The binder covers a patch of the target built around an exposed β-strand, with a second strand, short helices and loops alongside. The target is a HicB-like antitoxin from a Clostridium toxin-antitoxin system, and the binder is a 92-residue miniprotein. All the structures here are predicted, and every verdict on binding is computed from them rather than measured.

Target sequence: MLKDTYNYPMIFTYSEDEVKIRAVDFEECYSFVEKEKDAVEYAMEILSRTIISYESKKIELPSSTQIFKIELKDNEKLLYLNVWMPYFRGRVKDTYVKKTLTIPSWLDILAKNHNINFSSVLVKALKKELNIEK

Starting binder: SVYMYGPGLQEGVLVLSPDDDPEEELEELREMREEVFDILENGLSNRYMYFYGDDDEELVYEVSDEQLEEMKEASREGFDDAERFLLVQIAR

Here is the predicted structure of the unmutated complex.
């Protein structure tokens, strides 16, 4: 049975012109970014993609390193990420385009009050119109 | 910026540095813990989580009882681990 929620540490290593992002528990999970403001969002992306890769290959995820045992160097920061995987699993393998739509305001209010996922409903409706079942 | 409803850790990711004041960070962590668990215990009574994407789209997920309990357990573990880390820094 798949778990939906994980905690994993990530380490940022700062150099003059870039930040290296790496997951402590996944050797293949690393990248480089130029600006710290982009690093947090990207760290979540690469970690979630790595977890999805393990799940798709039916590889057991490593245990999370206990962060209190981690000693940071002067040029390092620790991110402790809590990842809710249903959000990311729903986004894998789809290239999404942004569409701006106009709908009646009363319908917008009603749909929001019923917690309707606008994108999901649109995709489902388009698949039905196109006779696509999956 | 995007705010995630739910455990809150995706937007409230703990960023720790050797140069940070661990006592201030611990206070902030405890406040965040209170906010997250208020959402988990009270804000999800209707079983819906709201996510806002960077593309201005609202994403909503219906949460099962099992998912909610797993979120609570994982969040409790995460906050306990982060607090322990900060307490070790304070003791140094």
């Amino acid at each position: 049975m798949l778990k939906d929620t994980y905690n994993y540490p990530m380490i940022f290593t700062y150099s003059e012109d870039e930040v290296k992002i790496r997951a402590v528990d996944f050797e293949e999970c690393y990248s480089f970014v130029e600006k710290e403001k982009d690093a947090v969002e990207y760290a979540m992306e690469i970690l979630s993609r790595t977890i999805i890769s393990y799940e798709s290959k039916k590889i057991e995820l490593p245990s999370s390193t206990q962060i209190f045992k981690i000693e940071l160097k002067d040029n390092e920061k620790l991110l402790y990420l809590n990842v809710w995987m249903p959000y990311f699993r729903g986004r894998v393998k789809d290239t999404y385009v942004k569409k701006t739509l106009t709908i009646p305001s009363w319908l917008d209010i009603l749909a929001k009050n019923h917690n309707i996922n606008f994108s999901s409903v649109l995709v489902k409706a388009l698949k039905k119109e196109l006779n696509i079942e999956k | 910026s995007v705010y995630m409803y739910g455990p809150g850790l995706q937007e409230g990711v703990l960023v720790l540095s050797p140069d940070d004041d661990p006592e201030e960070e611990l206070e902030e962590l405890r406040e965040m813990r209170e906010e997250v668990f208020d959402i988990l215990e009270n804000g999800l009574s209707n079983r819906y989580m709201y996510f806002y994407g960077d593309d201005d789209e609202e994403l909503v997920y219906e949460v099962s009882d099992e998912q909610l309990e797993e979120m609570k357990e994982a969040s409790r573990e995460g906050f306990d681990d982060a607090e322990r880390f900060l307490l070790v820094q304070i003791a140094r």

At the start, the binder's second strand pairs with the target's backbone at L78 and Y80. Its third and fourth strands lie against target W84 and Y87, and its second helix runs from target D4 to F68. Each candidate makes one or more substitutions in the running best and is compared with it.

The first candidate is L9F, in a binder loop where leucine only grazes target N82. The variant is predicted to bind about equally well, so the starting design stays. The phenylalanine just brushes target W84, and a residue this peripheral probably has little to gain from a larger side chain.

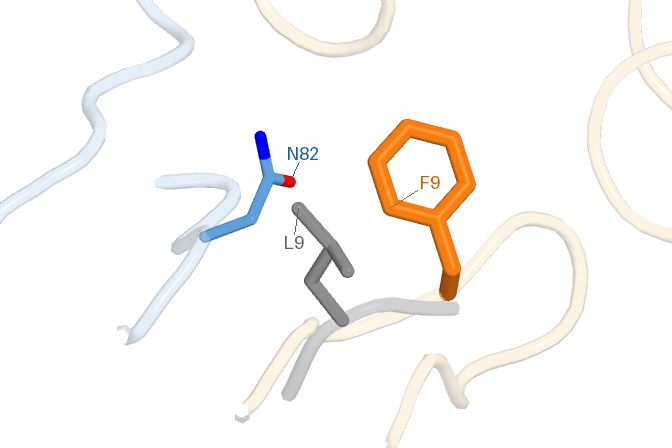
L9F near target N82, with the old binder laid onto the new pose; the old side chain is gray, the new one orange and the target blue. Only one of the repeated predictions is pictured each time, with dashes for its possible hydrogen bonds; the text goes by what most predictions agree on, which may be fewer bonds.

V13K changes a valine in the binder's second strand that rests against target V40, L79 and L81. It is predicted to be a strongly affinity-reducing change, and no reliable complex emerges. The likely reason is that a charged amine is costly to bury among hydrophobic side chains.

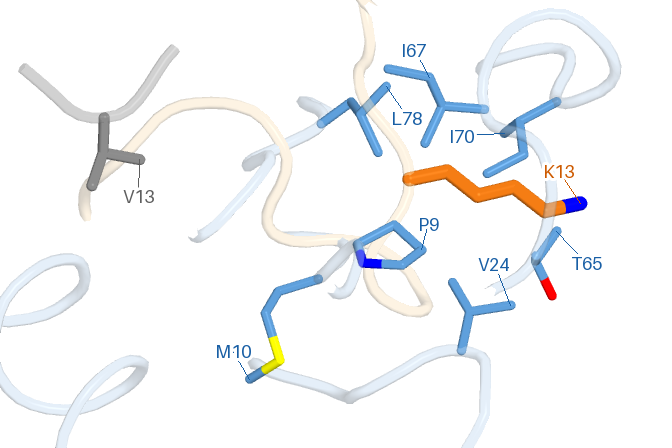
V13K laid onto the earlier design's pose, with target residues including P9, M10, I67 and L78.

V13W+D55W+R84L alters the same valine, a loop aspartate with no lasting target contact, and an arginine in the second helix that lies against target F68. With these applied, predicted binding is greatly reduced, and the binder finds no convincing placement. Tryptophan may be too bulky for position 13, but this candidate cannot apportion blame.

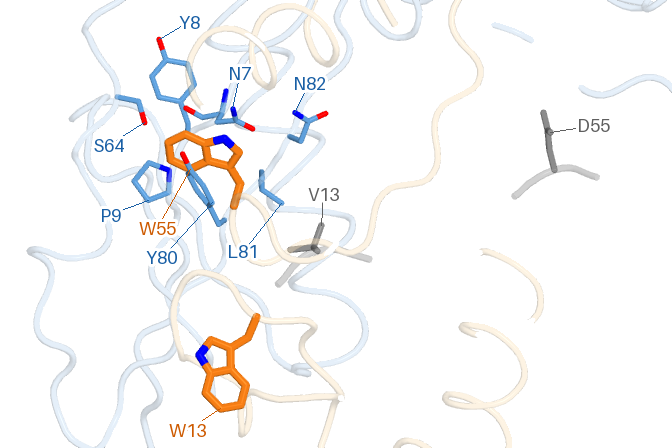
V13W and D55W laid onto the earlier design's pose, with target residues including N7, Y80, L81 and N82.

V15Y replaces the strand valine that touches target K77 and L79. Taken alone, it is expected to bind less tightly than the running best. The modelled pose is too uncertain to read contacts from, though a broad, rigid ring may fit poorly beside the paired strands.

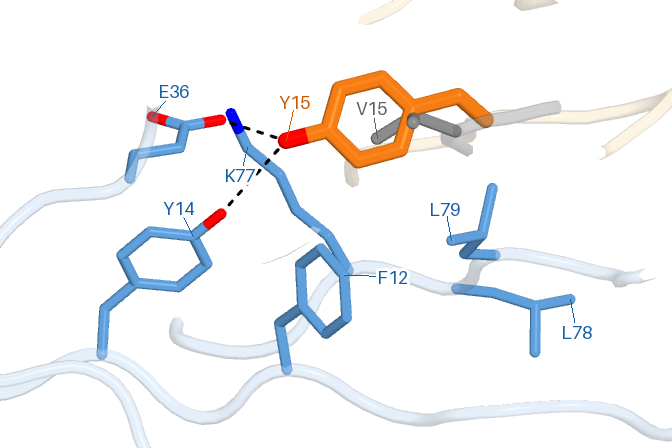
V15Y with target F12, Y14, E36, K77, L78 and L79.

Next comes R84L by itself, changing the binder arginine that lies on target F68. This binder falls far short of the running best in predicted binding, again without a dependable pose. The substitution could therefore account for the earlier triple's result unaided. Arginine can lay its long chain and flat, charged tip along an aromatic ring, which leucine presumably cannot imitate.

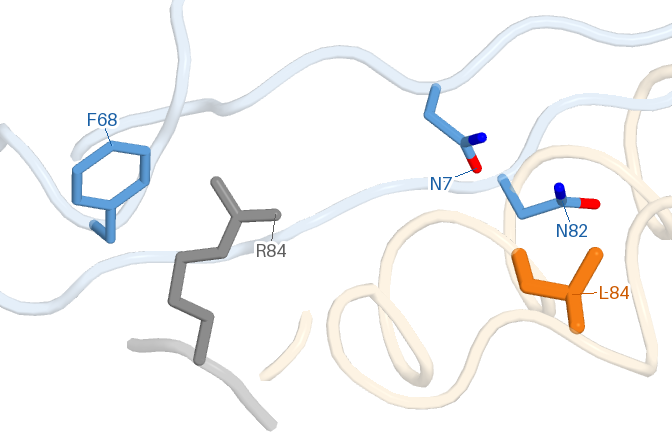
R84L laid onto the earlier design's pose, with target N7, F68 and N82.

A74T sits in the binder's second helix, where alanine touches target T5 and hydrogen-bonds through its backbone to N7. The variant is predicted to bind better and becomes the running best. Threonine keeps both contacts and reaches target Y6, while the strand pairing shifts, costing binder L14 and L16 their backbone bonds in this model. A small polar side chain may suit the polar surroundings, although the rearrangement blurs the cause.

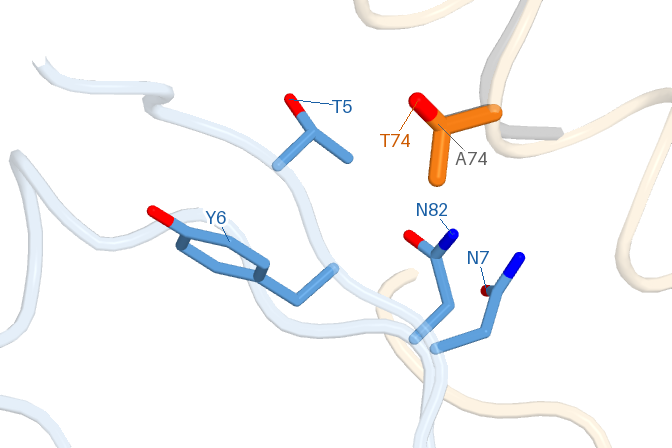
A74T with target T5, Y6, N7 and N82.

G53E puts a side chain on a glycine in the binder's third strand that has no regular contact with the target. It is computed to be an affinity-enhancing change and is carried forward. The glutamate hydrogen-bonds to target Y87 in this model. The benefit could also be internal, since most residues support a β-strand better than flexible glycine does.

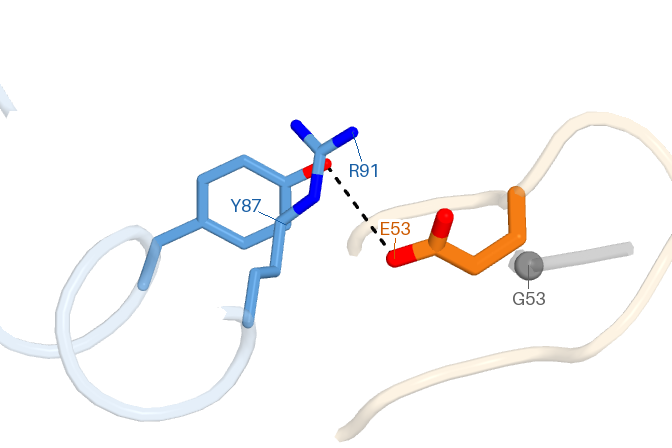
G53E with target Y87 and R91.

G78F changes a glycine in the second helix that hardly reaches target N7 and Y80. With it applied, predicted binding is enhanced, making this the running best. The ring nestles against target N7, Y80, L81 and N82. It appears to fill space that glycine leaves empty, and removing a glycine may also steady the helix.

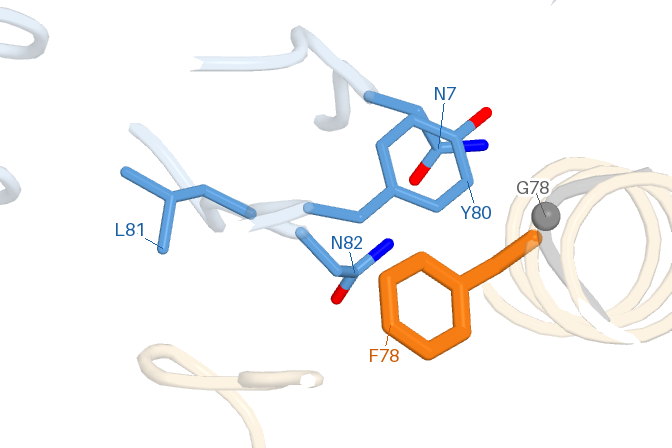
G78F with target N7, Y80, L81 and N82.

L16V+E70D+F78M changes that new phenylalanine along with two other binder residues. L16 packs and pairs with target L78, while E70 lies against target K3, D4 and T5, hydrogen-bonding to the backbone of the last two. The variant is expected to bind less tightly and is set aside. D70 gains a salt bridge to target K3, but V16 loses the backbone bond and most of its packing, and M78 retains only target Y80 and N82. The thinner packing plausibly outweighs the salt bridge, though no substitution is isolated.

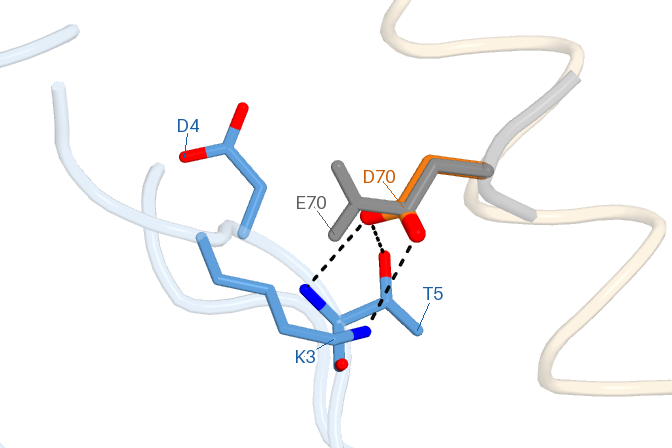
E70D with target K3, D4 and T5.

F85Y adds a hydroxyl to the binder ring that sits against target I67, F68 and L78. This binder matches the running best in predicted binding and is not adopted. Tyrosine touches the same residues, suggesting that the ring does the work and the hydroxyl is merely tolerated.

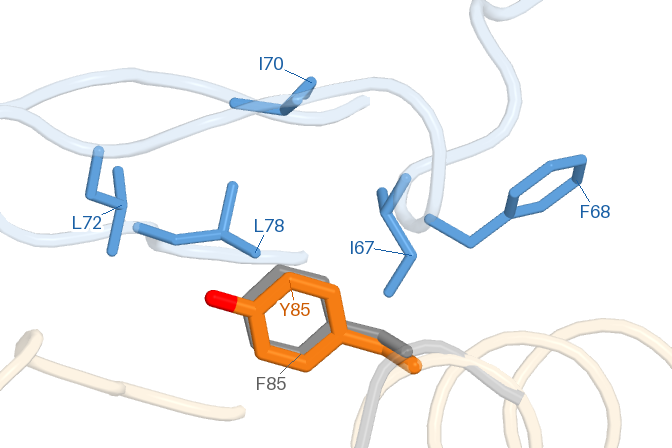
F85Y with target I67, F68, I70, L72 and L78.

In G12I+L16F+E31A, binder G12 pairs with the backbone of target N82, L16 pairs and packs with target L78, and E31, in the first helix, makes no steady contact. The variant is predicted to bind better, and all three substitutions are kept. Both backbone pairings survive, I12 adds packing against N82, F16 rests on L78, and A31 stays off the interface. A firmer, better-packed strand is a reasonable explanation, but the credit belongs to the set.

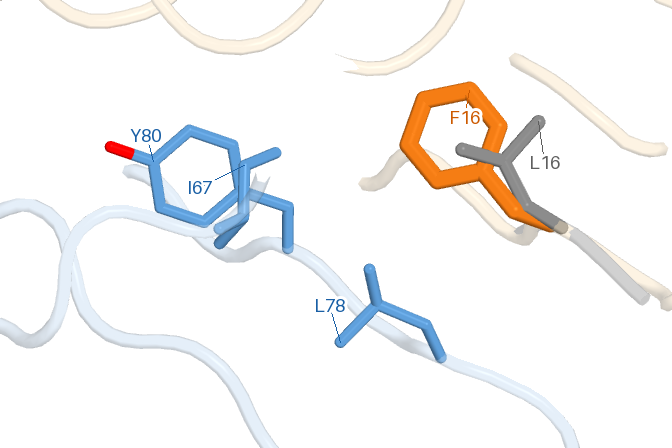
L16F with target I67, L78 and Y80.

F85Y now returns on the updated binder, whose F85 still meets target I67, F68 and L78. It is computed to be an affinity-neutral change, so phenylalanine stays. The contacts are again unchanged, which supports the idea that either ring serves here.

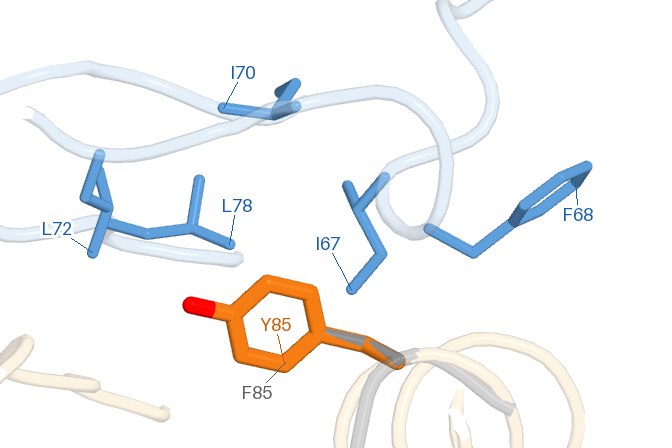
F85Y in the updated binder, with target I67, F68, I70, L72 and L78.

V15M revisits the binder valine next to target K77 and L79. With it applied, predicted binding is maintained, and the running best stands. Methionine keeps those neighbours and extends to target F12, while binder D81 trades target Y80 for Q66 and I67. A flexible chain can probably adapt to this site in a way that tyrosine cannot.

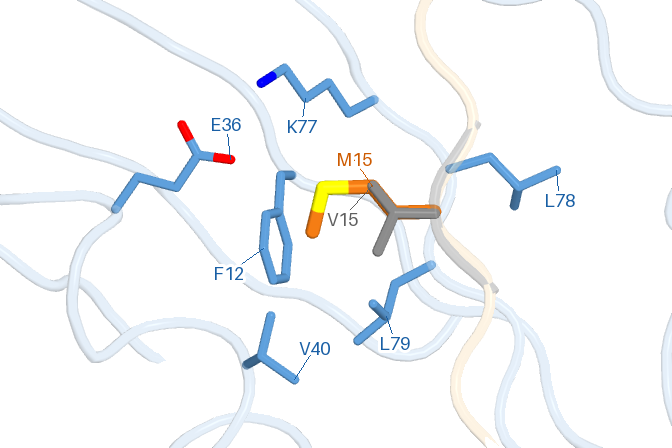
V15M with target F12, E36, V40, K77, L78 and L79.

E62N removes a charge from the binder's fourth strand, at a position with no consistent target contact. Taken alone, it is expected to bind about as tightly as the running best and is not kept. Asparagine makes no steady contact either, so the target probably has little preference here.

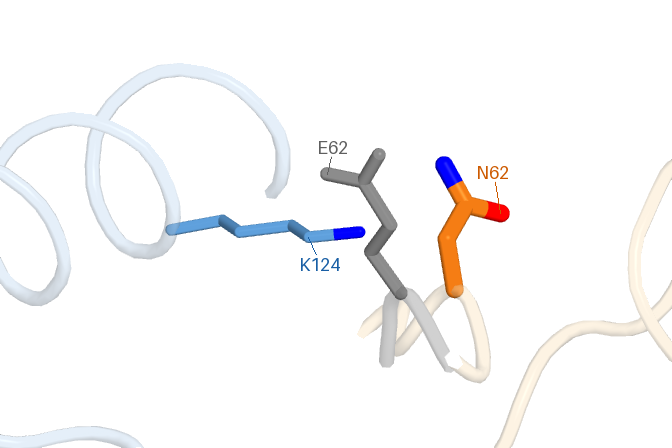
E62N near target K124, with the old binder laid onto the new pose.

F16I replaces the binder ring that lies on target L78, at a position also paired to that residue's backbone. This binder underperforms the running best in predicted binding and is dropped. The backbone bond remains, but the packing on L78 disappears, as does binder V15's contact with target K77. Like valine earlier, isoleucine branches close to the backbone and seems unable to reach L78 as leucine and phenylalanine do.

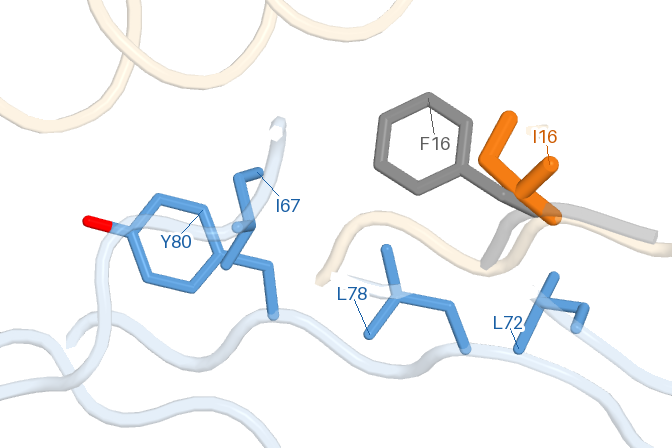
F16I with target I67, L72, L78 and Y80.

E53N changes the binder's third-strand glutamate, which by now only skims target R91. The variant is predicted to bind about equally, so glutamate stays. Asparagine is just as loosely engaged. The earlier gain at this position may thus owe more to replacing glycine than to a negative charge or a lasting bond with target Y87.

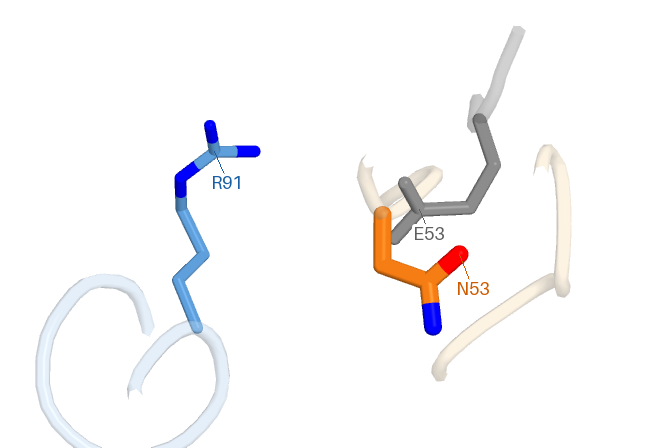
E53N near target R91, with the old binder laid onto the new pose.

T74S+D81N+F85Y runs along the second helix. Binder T74 touches target T5 and Y6 and bonds through its backbone to N7, D81 packs against and hydrogen-bonds to target Y80, and F85 meets target I67, F68 and L78. The combination is computed to be affinity-neutral and is not adopted. Serine gives up Y6 but gains a hydrogen bond to target N82, while N81 and Y85 preserve their predecessors' contacts. The bond to Y80 apparently needs no charge, though offsetting effects are possible.

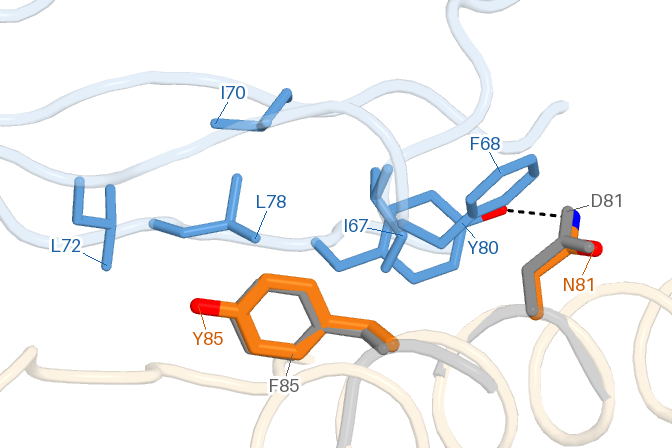
F85Y and D81N with target residues including I67, F68, L78 and Y80.

I12H alters the binder residue that pairs with and leans on target N82. With it applied, predicted binding is maintained, and isoleucine remains. Histidine keeps both interactions, although neighbouring contacts shuffle and binder Q10 loses its backbone bond to target W84. Position 12 seems to accept quite different side chains as long as its own pairing holds.

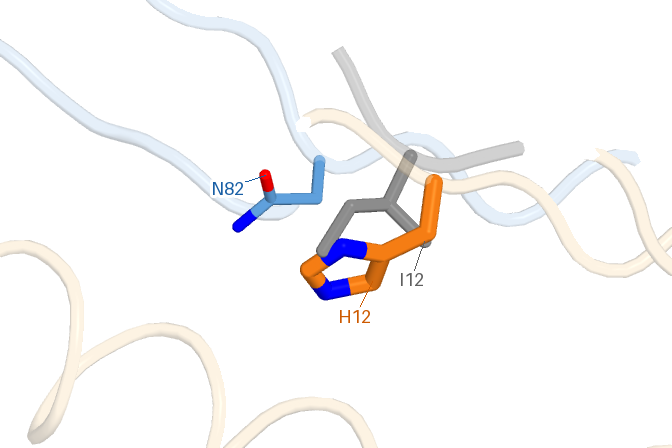
I12H with target N82.

T74N changes the binder threonine that touches target T5 and Y6 and bonds to N7 through its backbone. It is expected to bind as tightly as the running best, which stays in place. Asparagine loses Y6 but adds hydrogen bonds to T5 and N7. Packing on Y6 therefore looks dispensable when a polar group finds partners nearby.

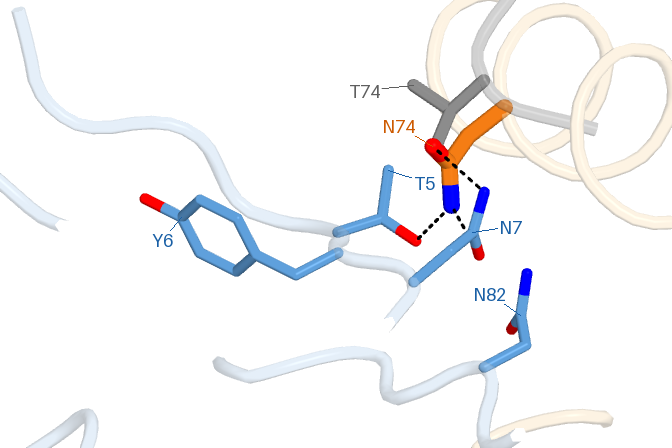
T74N with target T5, Y6, N7 and N82.

The best design overall carries G12I+L16F+E31A+G53E+A74T+G78F. It is predicted to bind far better than the starting binder, with a confidently modelled interface.

Final binder: SVYMYGPGLQEIVLVFSPDDDPEEELEELRAMREEVFDILENGLSNRYMYFYEDDDEELVYEVSDEQLEEMKETSREFFDDAERFLLVQIAR

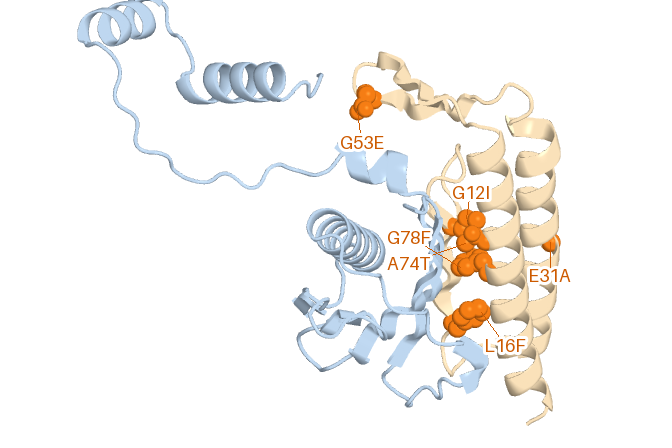
The final complex, with the target pale blue, the binder pale orange and the side chains that differ from the start as orange spheres.

The predictions favor a binder that extends the target's sheet, pairing binder positions 10, 12, 14 and 16 with target W84, N82, Y80 and L78. Along that strand they favor valine at 13, against target V40 and L81, valine or methionine at 15, and phenylalanine or leucine at 16. They disfavor lysine at 13, tyrosine at 15 and β-branched residues at 16. Binder M49, F51, Y61 and M71 cover target W84 and Y87, though no candidate tests them.

On the second helix, the models favor a small polar residue at 74 beside target T5 and N7, and phenylalanine at 78 to fill the space by target Y80 and N82. Position 81 appears to take aspartate or asparagine opposite Y80. Around target F68, they favor phenylalanine or tyrosine at 85 and arginine at 84, where leucine is best avoided. At the margins, glutamate or asparagine looks preferable to glycine at 53, while the substitutions tried at 9 and 62 make little difference to predicted binding.